# Shaping an antibody Fv against a HicB-like antitoxin

The starting design was a 225-residue antibody Fv that had no reliable placement on its target, a HicB-like antitoxin domain-containing protein from a candidate division Zixibacteria bacterium. All structures and binding effects here were computed, and none was tested experimentally.

Target sequence: MTRQLPIIVERCEEGGFFAECPLLPGCHVQGETYEETLKEIQAAVEAMIDDYIASGDPLPVGAPILTTVTVER

Starting design: VH: EVQLQQSGPELVKPGASVKVSCKASGYTSTAIGMYWVKQNHGESLEWIAYIQPGSGRAFYNQKFQGKATVTLDKSSSTAFMHLNSLTSEDSAVYYCARYGHSLQFWGQGTLVTVSA VL: QAVVTQESALTTSPGETVTLTCRSSTGAIGPGQYVNWVQEKPDHLFSGLIGVTNKRAPGVPARFSGSLTGDKAVLTITGAQTEDEAIYFCALQHRTTLVFGGGTKLTVL

The predicted pose of the binder on its target:
């Protein structure tokens, strides 16, 4: 079964990248390049999904919507 | 249920090295990540290192850079921490704690005693 | 590096609501920082209760809740029970790093 989970990737001020999956609390990684970080978060998400399955916990569901608000300053 | 089993206590002399193991069991996942934590006398805790799932890349508390080296054996679902050049200040209980899930699962601890 | 401060000891009674606090020396706990709460029971029995500031680990009783209030993180035990007697650590998390507080010894009489 194919699932899509959202990730957030940020560029770190010290260099490199940090990524997390907001639907999976505690699911995060760091890497030196964007591409490496995407590979790392993929593996971390898979591992945490396996943990949910093994423990019998309900898998996270939902499709977050990314949107914007306008501010004037 | 996931369980973390650490290797037994170590009594060693100054200057020696030890290798603490932490085996994850209770499931068949091949991707594990692990935090390593030191509990000093008087109950304080210090983060030592983190080894992330997948690649097994390690990140260290600067205080332990050069003292600790953490590794992962995916085939046995076992994480390791190597402590070198031990002194009496390294005498403590060392824990592994599973990556993610609110640090829910911890190993039972490994007592390291450094005695002349 | 930040210093994380907790009460050294608190005493409560069964059925009471008790709050444990966790402060960072660098000021308010802000974006990109999370707080974990970990329980230590006798014989070095550690288990995580709360992660990502307010998310209970599976199987943790609902009487445990985590929140941010003002400039601190709070663990609330609503209706404390005798088995809640333990040492409680908070850990301030920024990305992959953790800084632990000194721990709060909770006594339930």
């Amino acid at each position: 079964m194919t699932r899509q989970l959202p990730i957030i990737v940020e560029r770190c001020e010290e260099g490199g990248f940090f990524a997390e999956c907001p639907l999976l609390p505690g699911c995060h990684v760091q890497g030196e390049t964007y591409e490496e970080t995407l590979k790392e978060i993929q593996a971390a998400v898979e591992a945490m999904i396996d943990d949910y399955i093994a423990s019998g916990d309900p898998l996270p569901v939902g499709a977050p919507i990314l949107t914007t608000v306008t501010v004037e300053r | 249920e996931v369980q973390l089993q650490q290797s037994g206590p170590e009594l060693v002399k100054p200057g020696a090295s030890v290798k603490v193991s932490c085996k994850a069991s209770g499931y068949t996942s091949t991707a594990i990540g692990m935090y390593w934590v030191k509990q000093n006398h008087g109950e304080s805790l210090e983060w030592i290192a983190y080894i992330q799932p997948g690649s097994g890349r390690a990140f260290y508390n600067q205080k332990f850079q050069g003292k600790a080296t953490v590794t992962l054996d995916k085939s046995s679902s076992t994480a390791f921490m190597h402590l070198n050049s031990l002194t009496s200040e390294d005498s403590a209980v060392y824990y592994c704690a599973r990556y993610g899930h609110s640090l829910q699962f911890w190993g039972q601890g490994t007592l390291v005693t450094v005695s002349a | 590096q930040a210093v994380v401060t907790q009460e050294s000891a608190l005493t409560t009674s069964p059925g009471e609501t008790v709050t444990l606090t966790c402060r960072s020396s660098t000021g308010a706990i802000g974006p990109g920082q999370y707080v974990n709460w970990v329980q230590e029971k006798p014989d070095h029995l550690f288990s995580g209760l709360i992660g990502v500031t307010n998310k209970r680990a599976p199987g943790v009783p609902a009487r445990f809740s985590g929140s941010l209030t003002g400039d601190k993180a709070v663990l609330t035990i609503t209706g404390a029970q005798t088995e809640d007697e333990a040492i409680y650590f908070c850990a301030l998390q920024h990305r992959t790093t953790l800084v632990f507080g000194g721990g709060t010894k909770l006594t339930v009489l």

Numbering runs sequentially along each chain. Binder residues are marked heavy or light. Each candidate was built on, and compared with, the best design so far, the incumbent.

## 1. Heavy R57H

Heavy R57H appeared to impair predicted binding. Neither version of this CDR-H2 position gave a trustworthy pose, so contacts could not explain the decline.

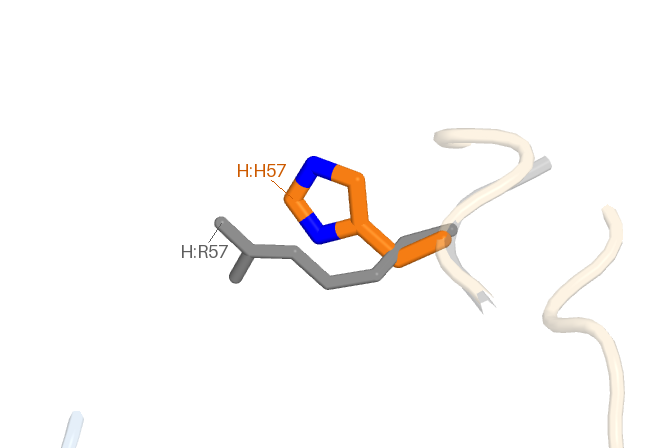
Heavy R57H, with the old binder overlaid on the new pose, the old side chain gray and the new orange; target residues, blue in close-ups, are too distant to appear. Only one of the repeated predictions is pictured each time, with dashes for its possible hydrogen bonds; a bond that most other predictions lack is treated as absent in the text.

## 2. Heavy F59S and H101V

The candidate with heavy F59S and H101V was predicted to behave much like the incumbent. Removing rings from CDR-H2 and CDR-H3 left the placement unresolved, and neither edit was kept.

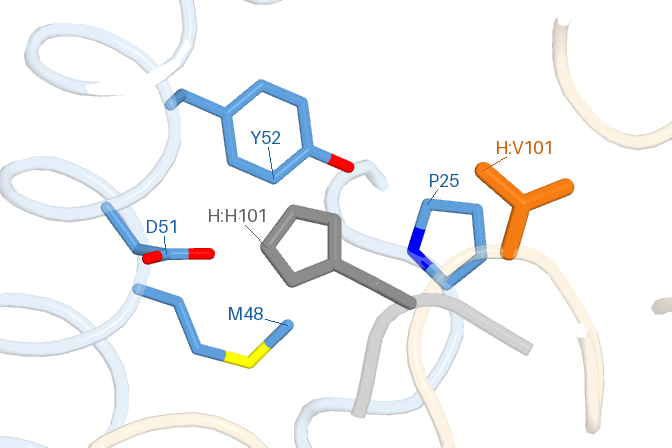
Heavy H101V with target P25, M48, D51 and Y52.

## 3. Heavy Y35F and Y99R

When heavy Y35F and Y99R were introduced, modelled binding held steady. Losing a hydroxyl in CDR-H1 and adding a charge in CDR-H3 produced no convincing pose, so the starting design stayed.

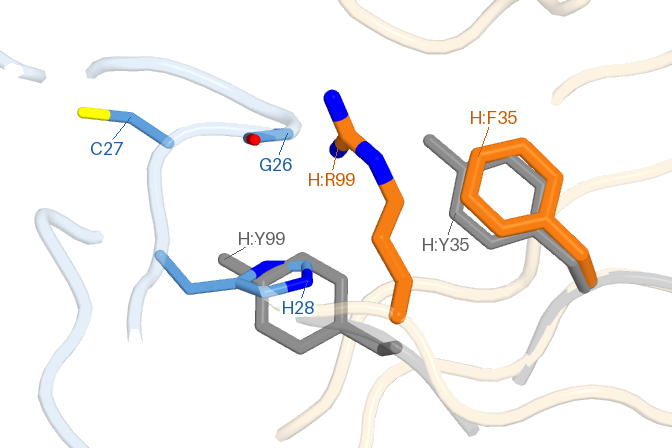
Heavy Y99R and Y35F with target G26, C27 and H28, the old binder overlaid on the new pose.

## 4. Heavy F59L

Heavy F59L appeared to improve predicted binding and was carried forward. The Fv now had a credible pose, with this CDR-H2 leucine resting against target Q30. A smaller, branched side chain may have fitted there more easily than a rigid ring.

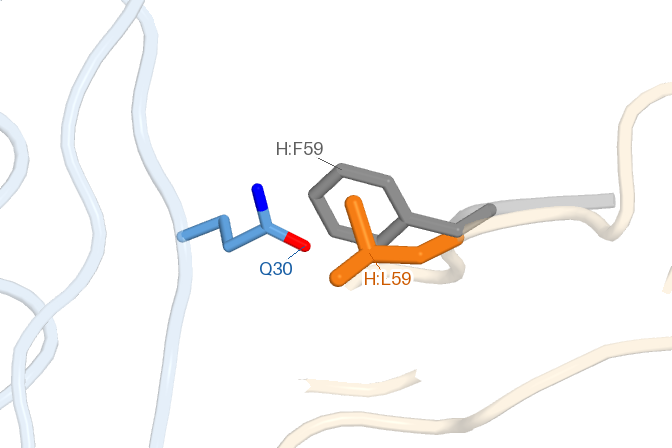
Heavy F59L with target Q30.

## 5. Heavy Q104E and light R95Y

With heavy Q104E and light R95Y, the candidate was modelled as a greatly improved binder and became the incumbent. In CDR-L3, light R95 had lain against target E10, C12 and F18, forming salt bridges with E10 and E14. Tyrosine kept that packing and exchanged the bridges for a hydrogen bond to E10.

Elsewhere, heavy P53 met target V29, heavy H101 moved from target Y52 to P25, and heavy G100 gained a main-chain hydrogen bond with target G26. Heavy I32 and R98 let go of target D51. Heavy 104 made no lasting contact before or after, so an aromatic ring suiting the nonpolar C12 and F18 patch seemed the likelier cause, though the edits were not separated.

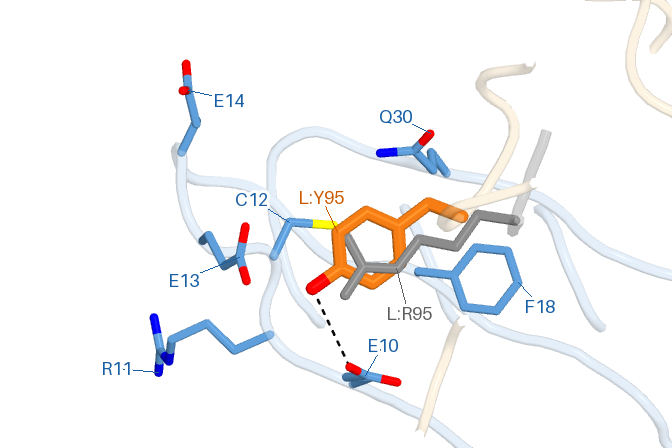
Light R95Y with target E10, C12, E14 and F18.

## 6. Heavy S55K and G100Y

Once heavy S55K and G100Y were added, computed binding declined. Heavy S55 had hydrogen-bonded to target E40, whereas lysine leaned on target A43. Heavy R57 also lost its salt bridge to E40, and light Y95 its hydrogen bond to target E10. Heavy Y100 retained the backbone bond to target G26 and added a hydrogen bond to Y52, so the disruption around E40 may have been the greater cost.

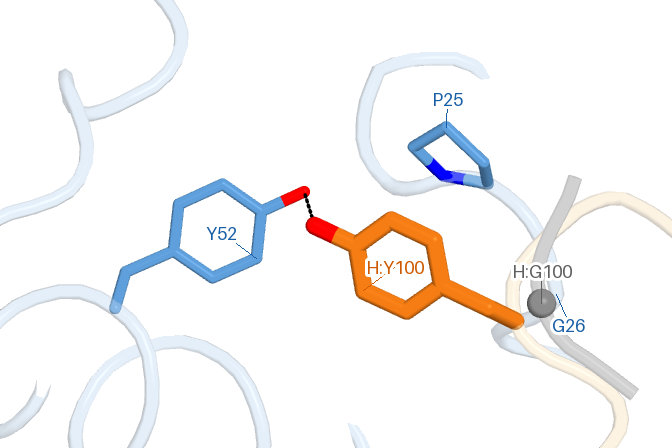
Heavy G100Y with target P25, G26 and Y52.

## 7. Heavy S55F and R57Q

Heavy S55F and R57Q appeared to impair predicted binding severely. Phenylalanine replaced the serine's hydrogen bond with packing against target E40 and A43. The arginine had paired with target E36 and E40 and bonded to the Q30 backbone, while glutamine only grazed the two acids. Light T96 also lost its backbone bond to target Q30. The acidic patch was probably left short of polar partners.

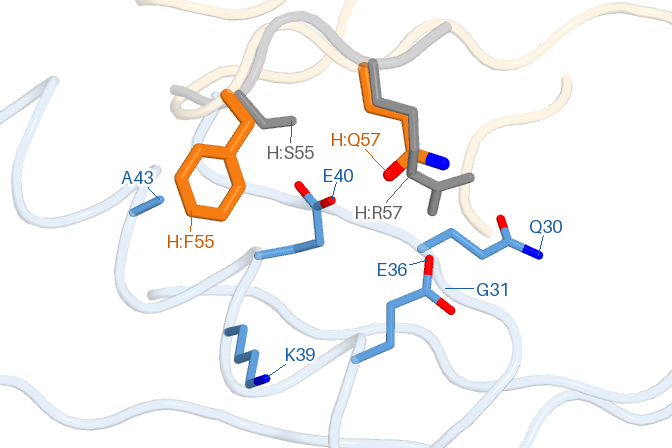
Heavy R57Q and S55F with target Q30, E36, E40 and A43.

## 8. Heavy M34L and S102G

The candidate carrying heavy M34L and S102G behaved as an improved binder in the predictions, and both edits were kept. Neither position, in CDR-H1 and CDR-H3 respectively, touched the target consistently before or after, and light Y95 lost its hydrogen bond to target E10. The contacts did not explain the gain, which may have come from loop shape.

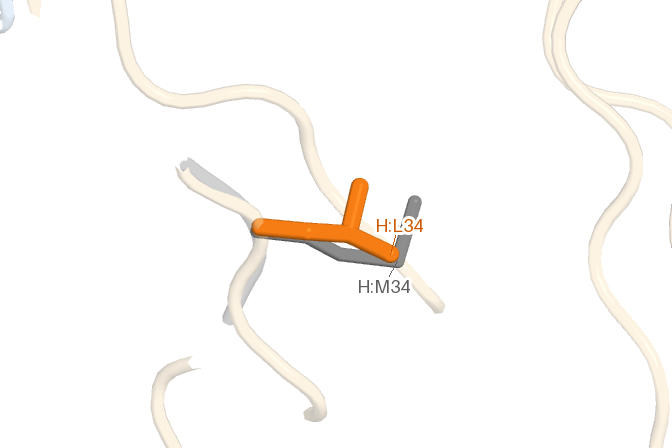
Heavy M34L, with no target residue near enough to draw.

## 9. Heavy L59F

When heavy L59F restored the original residue, predicted binding declined. Both side chains lay against target Q30, but with the ring present, light T96 lost its packing against target F18. A new hydrogen bond from heavy T28 to target D51 evidently did not compensate. Leucine had now outperformed phenylalanine in two backgrounds.

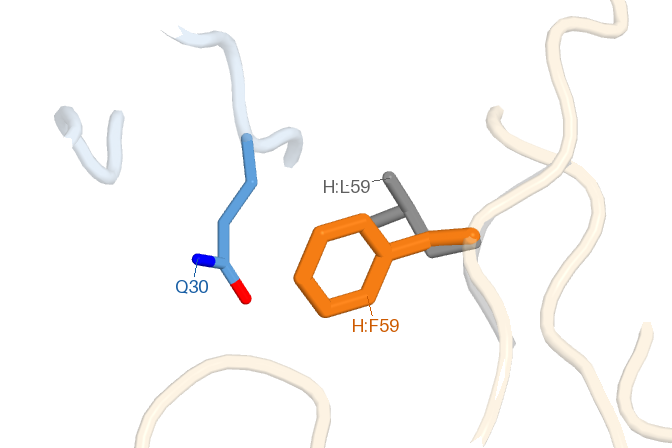
Heavy L59F with target Q30.

## 10. Light T96G

Light T96G appeared to weaken modelled binding. Threonine had nestled against target F18 and Q30, hydrogen-bonding to Q30 through both side chain and backbone. Glycine kept only the backbone bond, and heavy P53 and L59 came away from target V29 and Q30. The threonine probably helped seat both chains on this strand.

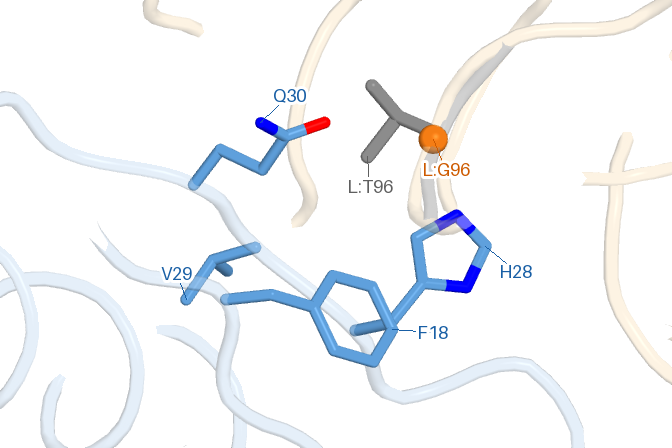
Light T96G with target F18, H28, V29 and Q30.

## 11. Heavy S29Q

The heavy S29Q candidate was predicted to bind about as well as the incumbent. Neither residue at this CDR-H1 position engaged the target steadily, and the edit was not retained.

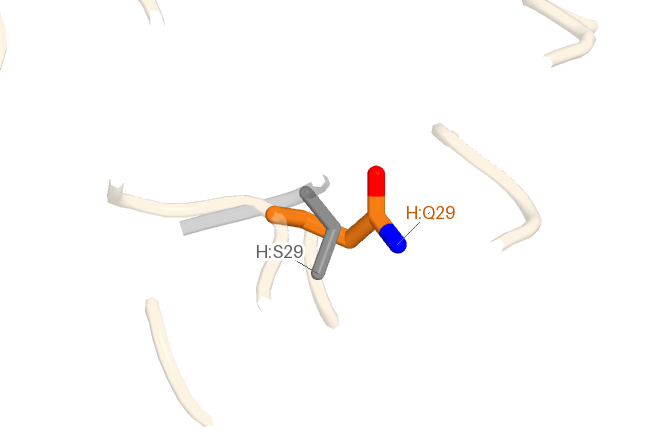
Heavy S29Q, with no target residue within drawing range.

## 12. Heavy L59Y and light Y95A

With heavy L59Y and light Y95A introduced, computed binding fell sharply. Heavy Y59 still lay against target Q30 and added a hydrogen bond to its backbone. Light A95 reached target F18 but no longer C12, and heavy P53 lost target V29. Both the thinner cover on the nonpolar patch and the return of a ring at heavy 59 could have contributed.

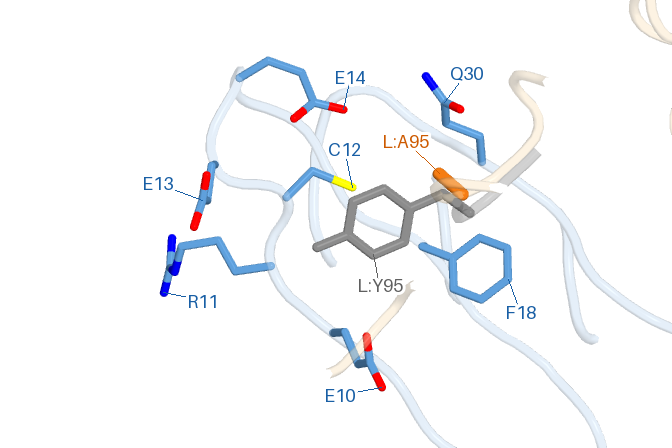
Light Y95A with target E10, C12 and F18.

## 13. Light H94Y and Y95R

Light H94Y and Y95R appeared to impair predicted binding. Either residue at light 94 only brushed target E13. Light R95 preserved the contacts with target C12 and F18 and added salt bridges to E10 and E13, while heavy P53 again lost target V29. Such charge pairs may have offered little, since forming them means displacing bound water.

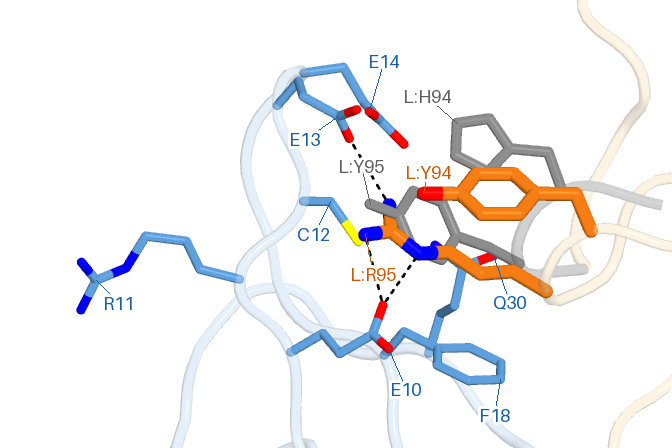
Light Y95R and H94Y with target E10, C12, E13 and F18.

## 14. Heavy P53I and light Y95R

The candidate with heavy P53I and light Y95R was modelled as a badly compromised binder. Proline had sat against target V29, A44 and M48, between strand and helix; isoleucine found no stable contact. Light R95 kept target F18, paired with E10 and made a backbone hydrogen bond to H28, but lost C12.

The pose shifted, drawing heavy A31 off target D51 and heavy Y50 off target H28, while heavy I32, R57 and Y99 found new contacts. Proline's compact, rigid ring may have been holding CDR-H2 in place, though its edit was not tested alone.

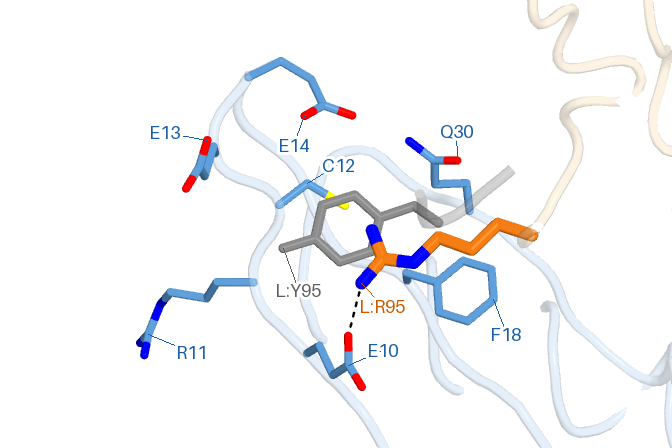
Light Y95R with target E10, C12 and F18.

## 15. Heavy Y50F and light Y34A

When heavy Y50F and light Y34A went in, predicted binding held steady, and the incumbent stayed. Heavy F50 still rested on target H28 but lacked the tyrosine's hydrogen bond to its backbone. Light A34, in CDR-L1, lost the bond to target E20. Light T96 also left target F18, while heavy T28 gained a bond to target D51. Either the two lost hydrogen bonds mattered little or their loss was offset.

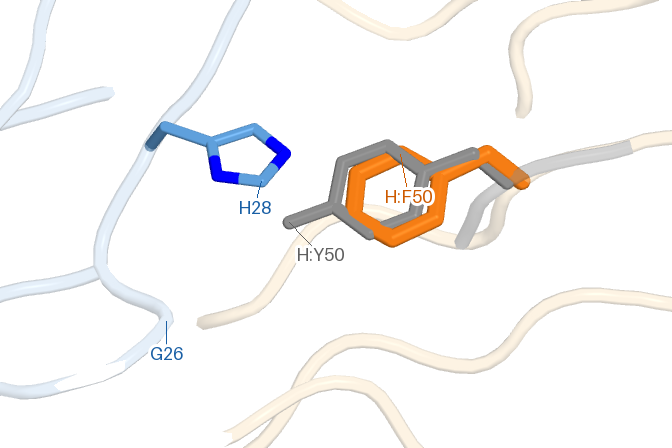
Heavy Y50F with target G26 and H28.

## 16. Heavy G54A and light Y95V

Heavy G54A and light Y95V appeared to reduce computed binding greatly. The glycine had skimmed target A43, A44 and A47, and alanine now pressed on A43. Light V95 kept target F18 but lost C12. Heavy P53 lost target V29 and light T96 its packing against target F18 and Q30, despite new contacts elsewhere with target D51 and P25. The added methyl may have crowded the helix, and valine may have been too short.

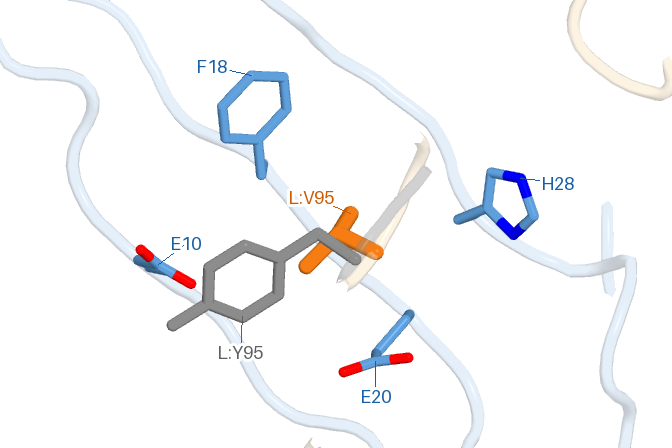
Light Y95V with target E10, F18, E20 and H28, the old binder overlaid on the new pose.

## 17. Heavy G54D and light Y95R

The candidate with heavy G54D and light Y95R was predicted to be a far poorer binder. No dependable pose remained from which to read contacts. Light R95 had allowed a pose in other candidates, which cast suspicion on the aspartate, a charge placed where glycine had faced the target's helical alanines.

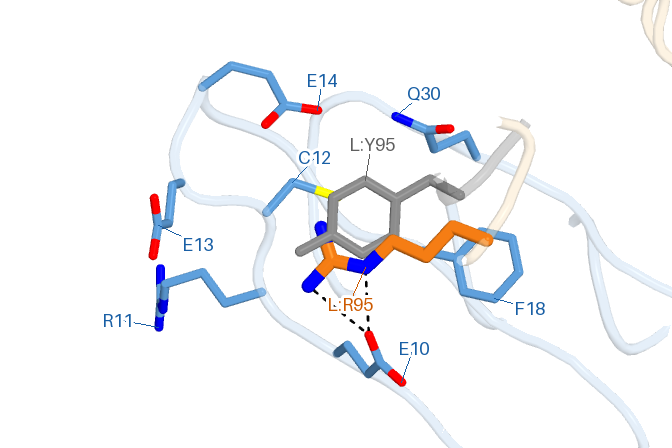
Light Y95R with target E10, C12, E13 and F18.

## The final design and what the target wants

The best design was candidate 8, carrying heavy M34L, F59L, S102G and Q104E with light R95Y. It was predicted to bind far better than the start, with moderate confidence in its interface.

Final design: VH: EVQLQQSGPELVKPGASVKVSCKASGYTSTAIGLYWVKQNHGESLEWIAYIQPGSGRALYNQKFQGKATVTLDKSSSTAFMHLNSLTSEDSAVYYCARYGHGLEFWGQGTLVTVSA VL: QAVVTQESALTTSPGETVTLTCRSSTGAIGPGQYVNWVQEKPDHLFSGLIGVTNKRAPGVPARFSGSLTGDKAVLTITGAQTEDEAIYFCALQHYTTLVFGGGTKLTVL

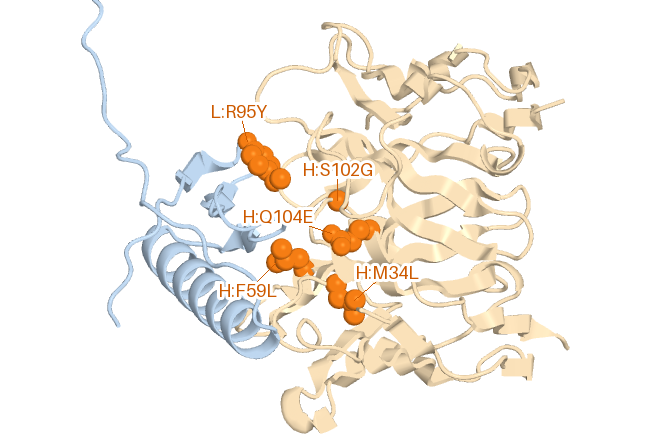
The final complex, with the target pale blue, the binder pale orange and side chains that differ from the start as orange spheres.

The predictions favored a CDR-H2 fitted closely between strand and helix: heavy P53 against target V29, A44 and M48, glycine at heavy 54, and heavy Q52, S55 and R57 offering hydrogen bonds and positive charge to target E40. In CDR-H3, heavy Y99, G100 and H101 lined target P25, G26 and H28.

Single edits gave the clearest support for leucine at heavy 59 and threonine at light 96, both against target Q30. Tyrosine at light 95, covering target C12 and F18, was consistently favored, although always tested alongside another edit.

The predictions argued against a ring at heavy 59 or glycine at light 96. Less directly, through paired edits, they disfavored replacing heavy P53, adding a side chain at heavy 54, enlarging heavy 55, neutralizing heavy 57, and making light 95 small or positively charged.